# Designing a nanobody against a TrmB domain protein

The target is a transcription regulator TrmB N-terminal domain-containing protein: MSDTPEMSDLLDAEDPRFQQVLSCVFGIKTHESRTYLTLLDHPGSTVAELADVLDRDRSNINRSLTTLIEKGLAERERRLLDSGGYIYQYTGTELPEAKSMLHDALDEWVERVHRSIDDYGEEAAS

The starting binder is a nanobody (VHH) of 117 residues: DVQLVESGGGVVQPGGSLRLSCVASGYTISDASMGWYRQAPGKEREKVAHILRSGSTIYADSAKGRFTISRDESKNTVYLQMNSLRPEDTAAYYCRALFLDDEDVYWGQGTLVTVSS

Predicted complex (target, then binder):
Amino acid sequence: MSDTPEMSDLLDAEDPRFQQVLSCVFGIKTHESRTYLTLLDHPGSTVAELADVLDRDRSNINRSLTTLIEKGLAERERRLLDSGGYIYQYTGTELPEAKSMLHDALDEWVERVHRSIDDYGEEAAS
Amino acid sequence: DVQLVESGGGVVQPGGSLRLSCVASGYTISDASMGWYRQAPGKEREKVAHILRSGSTIYADSAKGRFTISRDESKNTVYLQMNSLRPEDTAAYYCRALFLDDEDVYWGQGTLVTVSS
């Protein structure tokens, strides 16, 4: 159950945590939501730094960041180091915008569910 | 030829304070994520505090409110100010550097902190 939590898990929770809401509504894994929240606390983190902070390997962090970028929850920027090398720095979408996205996604999902409920059986009757 | 040298450890009474220093050579800490770890006898090494390249800090629950990590790039040094020390803080304290261009990790030799009444 470390994969994407289902809506029933959220409904059974007495006080669902924001991390659980993120995972359920955006359809992302729990550790991906944790990565996003960590980026909010530590903007400009690199993959190596996030791997350290979260005690996960770099490949797992890279996959999580890819998912977050696809969902519009993170972005990256290339930065030149004093040594002359390059790194990518990641930032999370600011919390007010992410909350607005969550409300919109939930409303849209609910509307699709309502339509599915209403539409079931209509084609068979016709 | 990257070296991290810790200092400032010692014996203190409960409630006392110590300031640990870690001087880096062979690399600038401005391109690094720095941290302090500790290992008590018979226990695994654990995170105490991190300061990321951005300057953002992260503390273990056991350190929050009592310890402060900081750095001085002009001296290529990272510090751990430890206040309100307790016997359970007794450990060897290690400086750790993650250099972001090659992503290699380096450790210092450790400095011993003993908190006893």
């Amino acid at each position: 159950m470390s994969d994407t939590p289902e809506m029933s898990d959220l409904l059974d929770a007495e006080d669902p945590r924001f991390q659980q809401v993120l995972s359920c509504v955006f359809g992302i894994k729990t550790h991906e939501s944790r990565t996003y929240l960590t980026l909010l606390d530590h903007p400009g983190s690199t993959v190596a730094e996030l791997a350290d902070v979260l005690d996960r390997d770099r490949s797992n962090i890279n996959r999580s960041l890819t998912t977050l970028i696809e969902k519009g929850l993170a972005e990256r920027e290339r930065r030149l180091l004093d040594s002359g090398g390059y790194i990518y720095q990641y930032t999370g979408t600011e919390l007010p915008e992410a909350k607005s996205m969550l409300h919109d996604a939930l409303d849209e999902w609910v509307e699709r569910v309502h339509r599915s409920i209403d539409d079931y059986g209509e084609e068979a009757a016709s | 030829d990257v070296q991290l040298v810790e200092s400032g450890g010692g014996v203190v009474q409960p409630g006392g304070s110590l300031r640990l220093s870690c001087v880096a050579s062979g690399y600038t800490i401005s391109d690094a994520s720095m941290g302090w770890y500790r290992q008590a006898p018979g226990k695994e090494r654990e995170k105490v505090a991190h300061i990321l390249r951005s300057g953002s800090t992260i503390y273990a629950d056991s350190a929050k409110g009592r310890f402060t990590i900081s750095r001085d790039e002009s001296k290529n040094t990272v510090y751990l100010q430890m206040n309100s020390l307790r016997p359970e803080d007794t450990a060897a304290y290690y400086c750790r550097a993650l250099f972001l261009d090659d992503e290699d990790v380096y450790w210092g030799q450790g400095t011993l902190v003993t908190v006893s009444s």

The target site spans helical residues such as Ala48, Glu49, Asp52 and Arg58, strand residues such as Arg79, Leu81 and Ile87, and loops running from His42 to Thr46 and from Asp82 to Ser83. Numbering is sequential along each chain and follows no antibody scheme. All structures and binding outcomes here are computed predictions rather than measurements.

## 1. p.Ser30Pro

With p.Ser30Pro in CDR1, the design ranks far worse than the start. Binder Ser30 hydrogen-bonds to target Asp82, while the proline variant has no reliably modelled binding position. Proline removes the hydroxyl and restricts the backbone, and either change could be responsible.

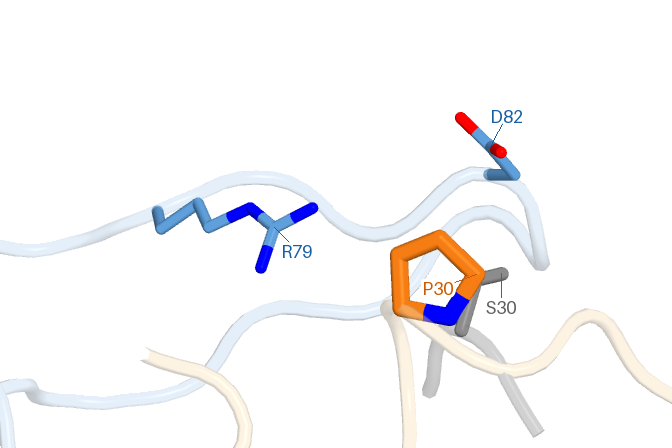
The edit p.Ser30Pro is shown with the old side chain gray, the new one orange, and target Arg79 and Asp82 blue. Each close-up shows one of several predicted models, with close polar atoms joined by dashes; some don't hold up in repeat predictions, and the text doesn't count them.

## 2. p.Ser56Leu

Predicted binding is far weaker than at the start after p.Ser56Leu in CDR2. The serine lies against target His42 and hydrogen-bonds to it. Leucine is bulkier and cannot make that side-chain bond, which may explain why no convincing complex emerges.

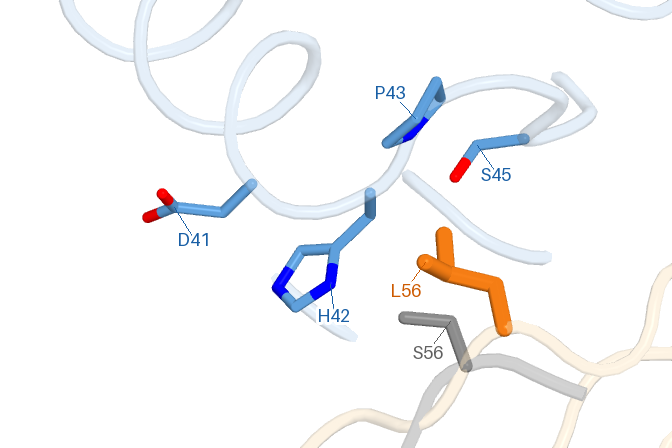
Target Asp41, His42, Pro43 and Ser45 are drawn around p.Ser56Leu.

## 3. p.Leu52His

The CDR2 edit p.Leu52His is computed to be highly unfavorable relative to the start. Binder Leu52 rests against target His42 and Glu49. With histidine the binder's placement becomes uncertain, perhaps because a flat, polar ring cannot reproduce the fit of a branched hydrocarbon.

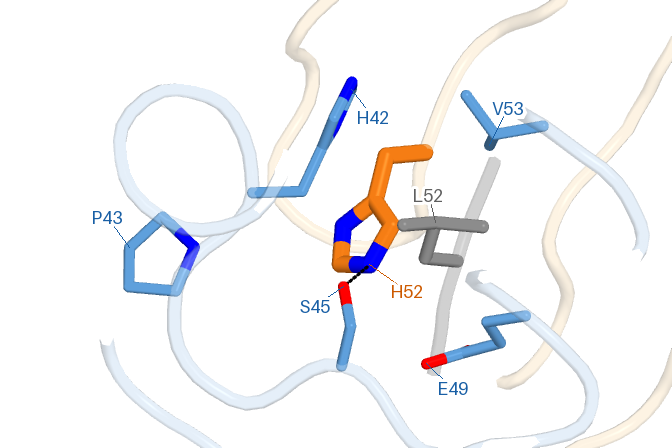
The edit p.Leu52His appears with target residues including His42, Glu49 and Val53.

## 4. p.Ser54Gly

The design carrying p.Ser54Gly, also in CDR2, ranks far worse than the start. The serine only grazes target Pro43, so its contacts do not explain why the glycine variant lacks a dependable bound structure. Added loop flexibility is one possibility.

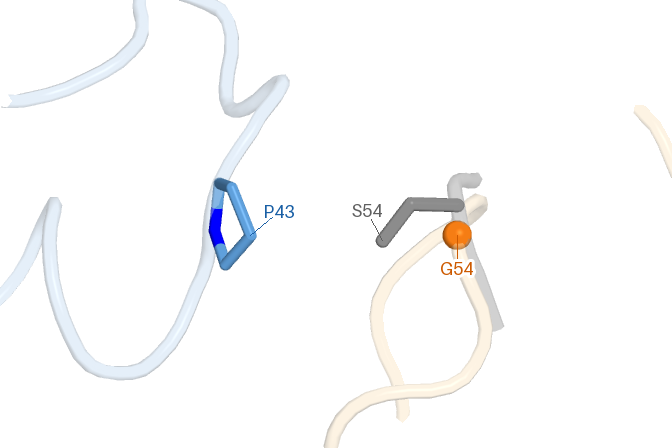
Target Pro43 is shown beside p.Ser54Gly.

## 5. p.Asp31Glu

With p.Asp31Glu in CDR1, the nanobody is predicted to bind more weakly than the start. Binder Asp31 touches target Leu81 and Asp82 and hydrogen-bonds to the backbone of Ser83. Glutamate bonds to the Asp82 backbone instead, loses the packing and remains near that residue's negative charge.

Binder Ser30 also loses its bond to Asp82, and binder Arg53 and Ser56 lose their packing against target Leu81 and His42, respectively. The longer side chain seems to disturb its neighbors without relieving the repulsion.

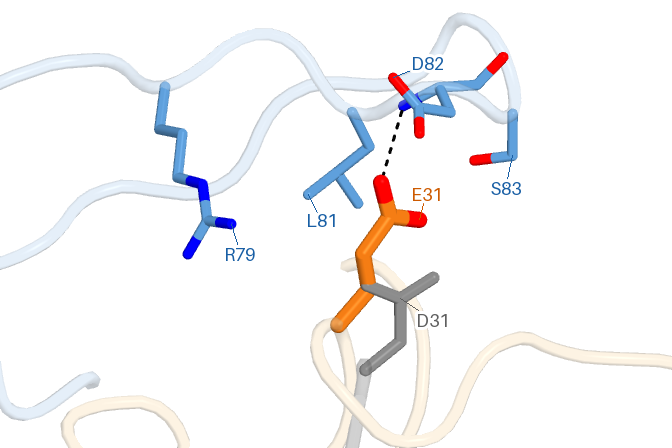
The edit p.Asp31Glu is drawn with target Arg79, Leu81, Asp82 and Ser83.

## 6. p.Leu52Arg

The edit p.Leu52Arg makes predicted binding far weaker than at the start. Leucine's contacts with target His42 and Glu49 give way to an uncertain complex. Arginine could in principle pair with Glu49, but fit appears to matter more here than opposite charge.

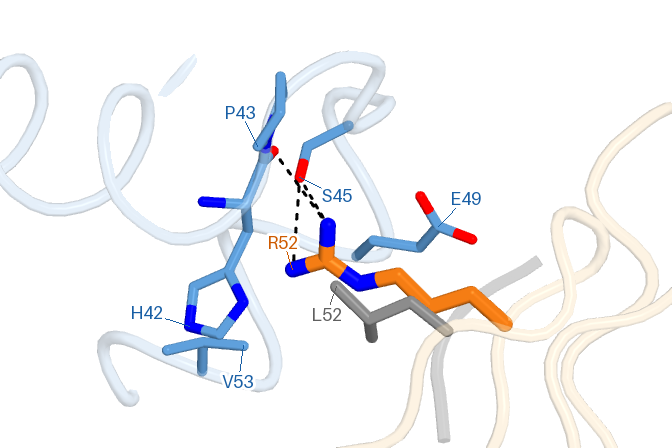
This view of p.Leu52Arg includes target His42, Glu49 and Val53.

## 7. p.Leu100Asp

With p.Leu100Asp in CDR3, the design ranks better than the start and becomes the best design so far. Leucine lies against target Glu49 and Ile87. Aspartate keeps the Ile87 contact, nestles against Thr46 and Ala48, and hydrogen-bonds to Thr46 and the backbones of Val47 and Ala48. Its own backbone bonds to target Arg58. Exposed backbone amides at the start of a helix often suit a carboxylate, a likely source of the gain.

Elsewhere, binder Lys47 gains a salt bridge to target Asp52, and binder Arg53 settles against Glu49 and Ile87. CDR1 gives up Ser30's bond to target Asp82 and Asp31's contacts with target Leu81 and Ser83. The edit is carried forward.

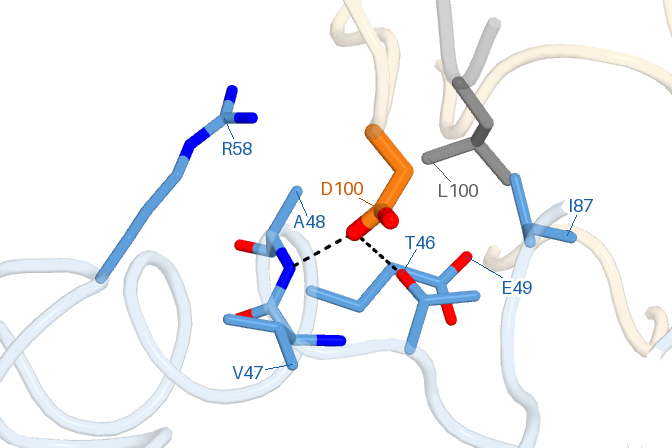
Target Thr46, Val47, Ala48, Glu49, Arg58 and Ile87 are shown around p.Leu100Asp.

## 8. p.Ser56Thr

Adding p.Ser56Thr is computed to be highly unfavorable against the best design so far. Serine hydrogen-bonds to target His42, and although threonine retains a hydroxyl, no trustworthy complex results. Together with the leucine outcome, this suggests little room for extra bulk.

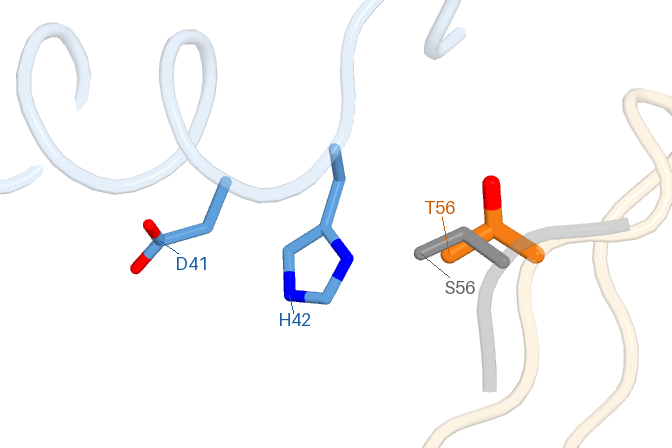
The edit p.Ser56Thr is shown near target Asp41 and His42.

## 9. p.Ser33Pro

The CDR1 edit p.Ser33Pro ranks far worse than the best design so far. Binder Ser33 sits against target Glu49, whereas the proline variant cannot be placed with confidence. Proline's ring and missing amide hydrogen may distort the local backbone.

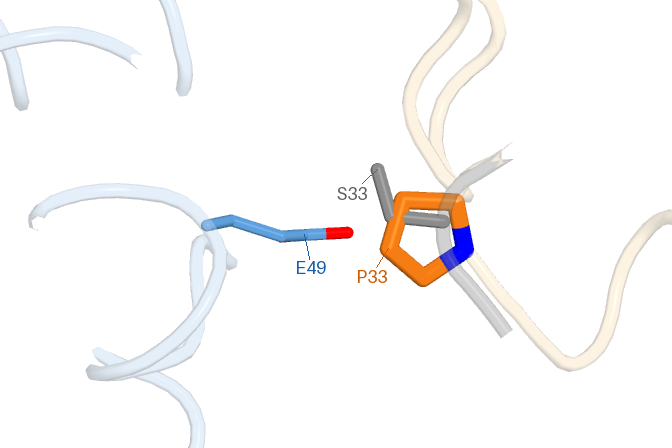
Target Glu49 is drawn next to p.Ser33Pro.

## 10. p.Leu98Trp

After p.Leu98Trp in CDR3, predicted binding is far weaker than for the best design so far. The leucine fits against target Ala48 and Asp52. Tryptophan leaves the binding mode unresolved, plausibly because its large ring crowds this helix face.

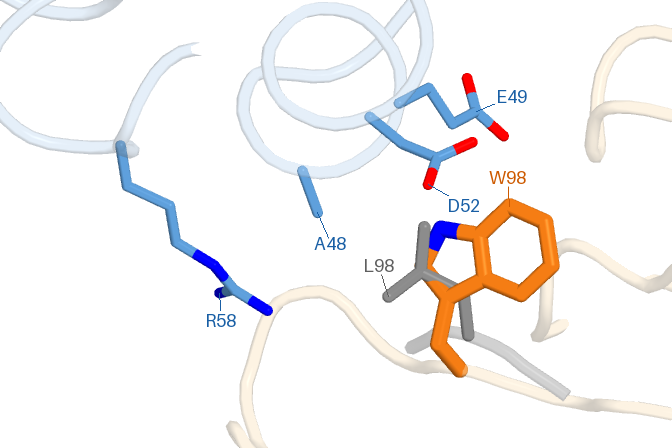
The edit p.Leu98Trp appears with target Ala48, Glu49, Asp52 and Arg58.

## 11. p.Leu52Tyr

A design with p.Leu52Tyr ranks far worse than the best design so far. Leucine's packing against target His42 and Glu49 again has no reliable replacement. Histidine, arginine and tyrosine all fare poorly, suggesting a need for a compact, nonpolar side chain.

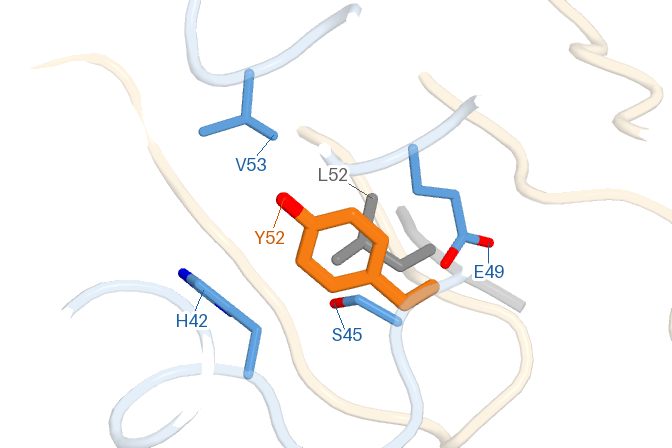
Target His42, Ser45, Glu49 and Val53 are shown with p.Leu52Tyr.

## 12. p.Ser54Ala

The edit p.Ser54Ala is computed to be favorable and joins p.Leu100Asp in the best design so far. Where serine brushes target Pro43, alanine rests on Gly44, and binder Ser56 regains its packing against target His42. Given the glycine result, the hydroxyl seems dispensable, while a small side chain may help through packing or backbone restraint.

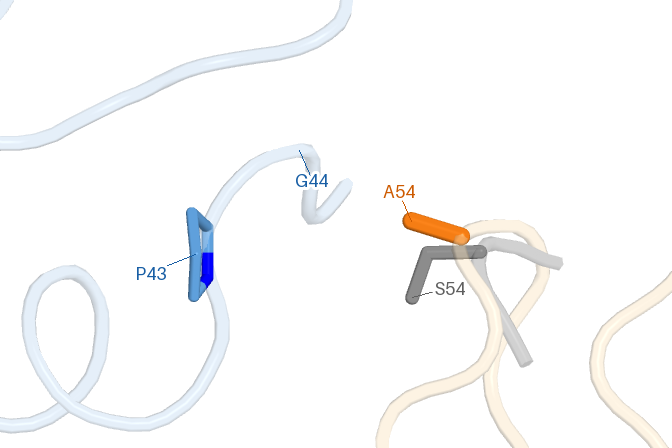
The edit p.Ser54Ala is drawn beside target Pro43 and Gly44.

## 13. p.Arg53Ile

With p.Arg53Ile in CDR2, the nanobody is predicted to bind more tightly than the best design so far, and the edit is kept. Both residues touch target Glu49 and Ile87 and bond to Glu49 through their backbone, so local contacts do not explain the gain.

The benefit may be indirect. Binder Thr28 and Asp31 gain hydrogen bonds to target Asp82 and its backbone, respectively, and binder Asp100 gains a salt bridge to target Arg58. In exchange, binder His50 loses a bond to target Asp52, and binder Phe99 and Asp102 lose backbone bonds to Arg58.

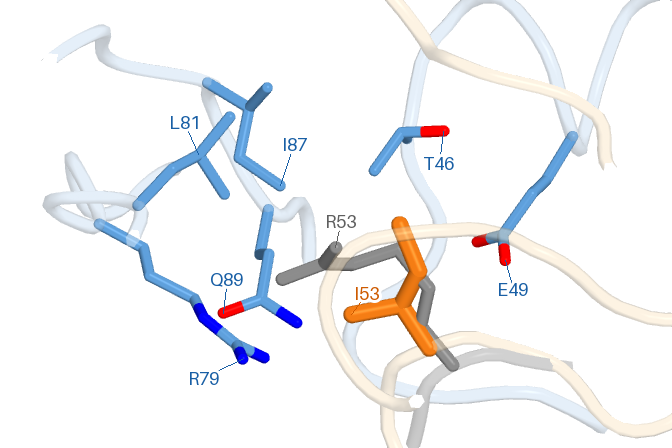
This view of p.Arg53Ile includes target Glu49, Arg79, Leu81 and Ile87.

## 14. p.Arg96Ser

The CDR3 edit p.Arg96Ser ranks about level with the best design so far and is not kept. Arginine forms a salt bridge with target Asp52, while serine makes no persistent contact. Binder Asp100 also loses its packing against target Thr46, its bond to the Val47 backbone and its Arg58 salt bridge. Restored backbone bonds from binder Phe99 and Asp102 to Arg58 may compensate.

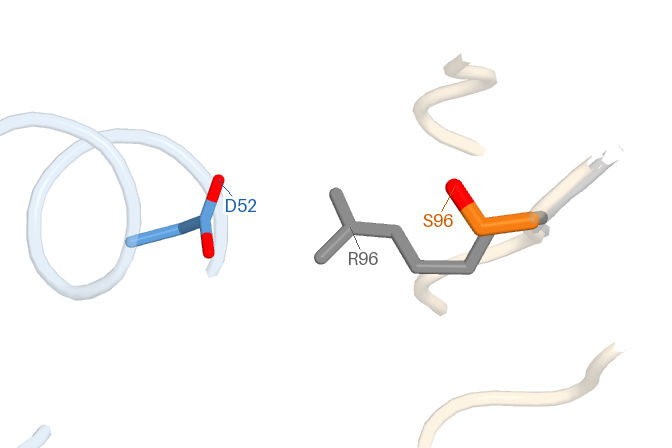
Target Asp52 is shown with p.Arg96Ser.

## 15. p.Asp100Asn

Predicted binding is essentially unchanged by p.Asp100Asn, so the best design so far keeps aspartate. Asparagine preserves the packing against target Thr46, Ala48 and Ile87 and the hydrogen bonds to Ala48 and Arg58, but loses the salt bridge and the bonds to Thr46 and Val47. Binder Ile53 now touches target Arg79, and binder Phe99 and Asp102 regain backbone bonds to Arg58. The negative charge therefore seems optional.

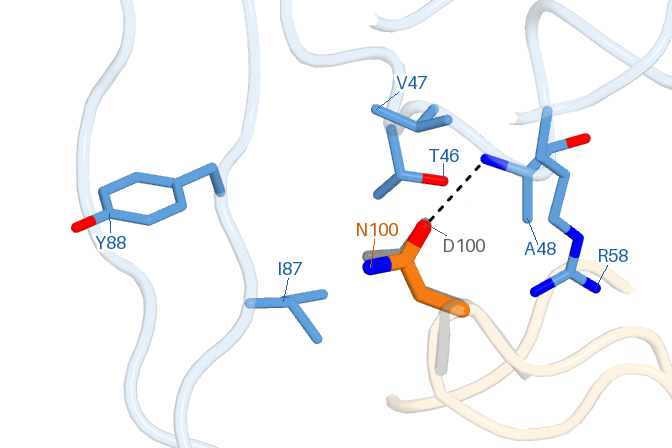
The edit p.Asp100Asn appears with target residues including Thr46, Val47, Ala48, Arg58 and Ile87.

## What this target wants from a binder

The best design overall combines p.Arg53Ile, p.Ser54Ala and p.Leu100Asp. It ranks far better than the start and has a confidently predicted interface.

Its sequence is: DVQLVESGGGVVQPGGSLRLSCVASGYTISDASMGWYRQAPGKEREKVAHILIAGSTIYADSAKGRFTISRDESKNTVYLQMNSLRPEDTAAYYCRALFDDDEDVYWGQGTLVTVSS

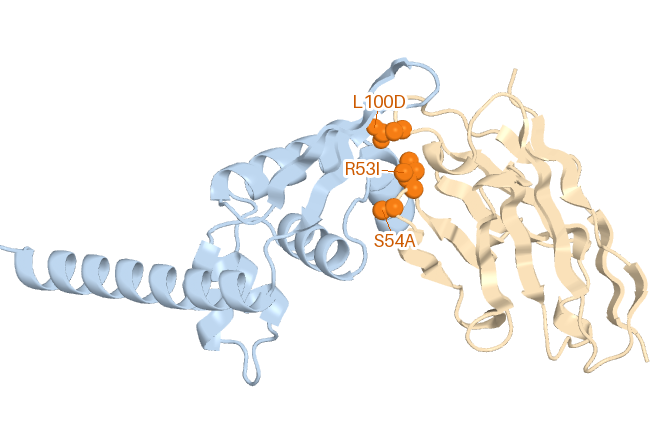
The final complex shows the target in pale blue, the binder in pale orange and the edited side chains as orange spheres.

In CDR3, the predictions favor a short polar residue at position 100, aspartate or asparagine, facing the helix start at target Thr46 to Ala48. They also favor leucine over tryptophan at 98. In CDR2, they favor Leu52 against target His42 and Glu49, isoleucine at 53 against Glu49 and Ile87, alanine at 54 against Gly44, and a small serine at 56 bonded to His42.

Binder Ser33 also meets target Glu49, while binder Thr28, Ser30 and Asp31 engage the target between Arg79 and Asp82. Binder Lys47 and Arg96 pair with target Asp52, although Arg96 appears replaceable.

The predictions disfavor proline at binder positions 30 and 33, a longer acid at 31, aromatic or charged replacements at 52, glycine at 54, and added bulk at 56 or 98.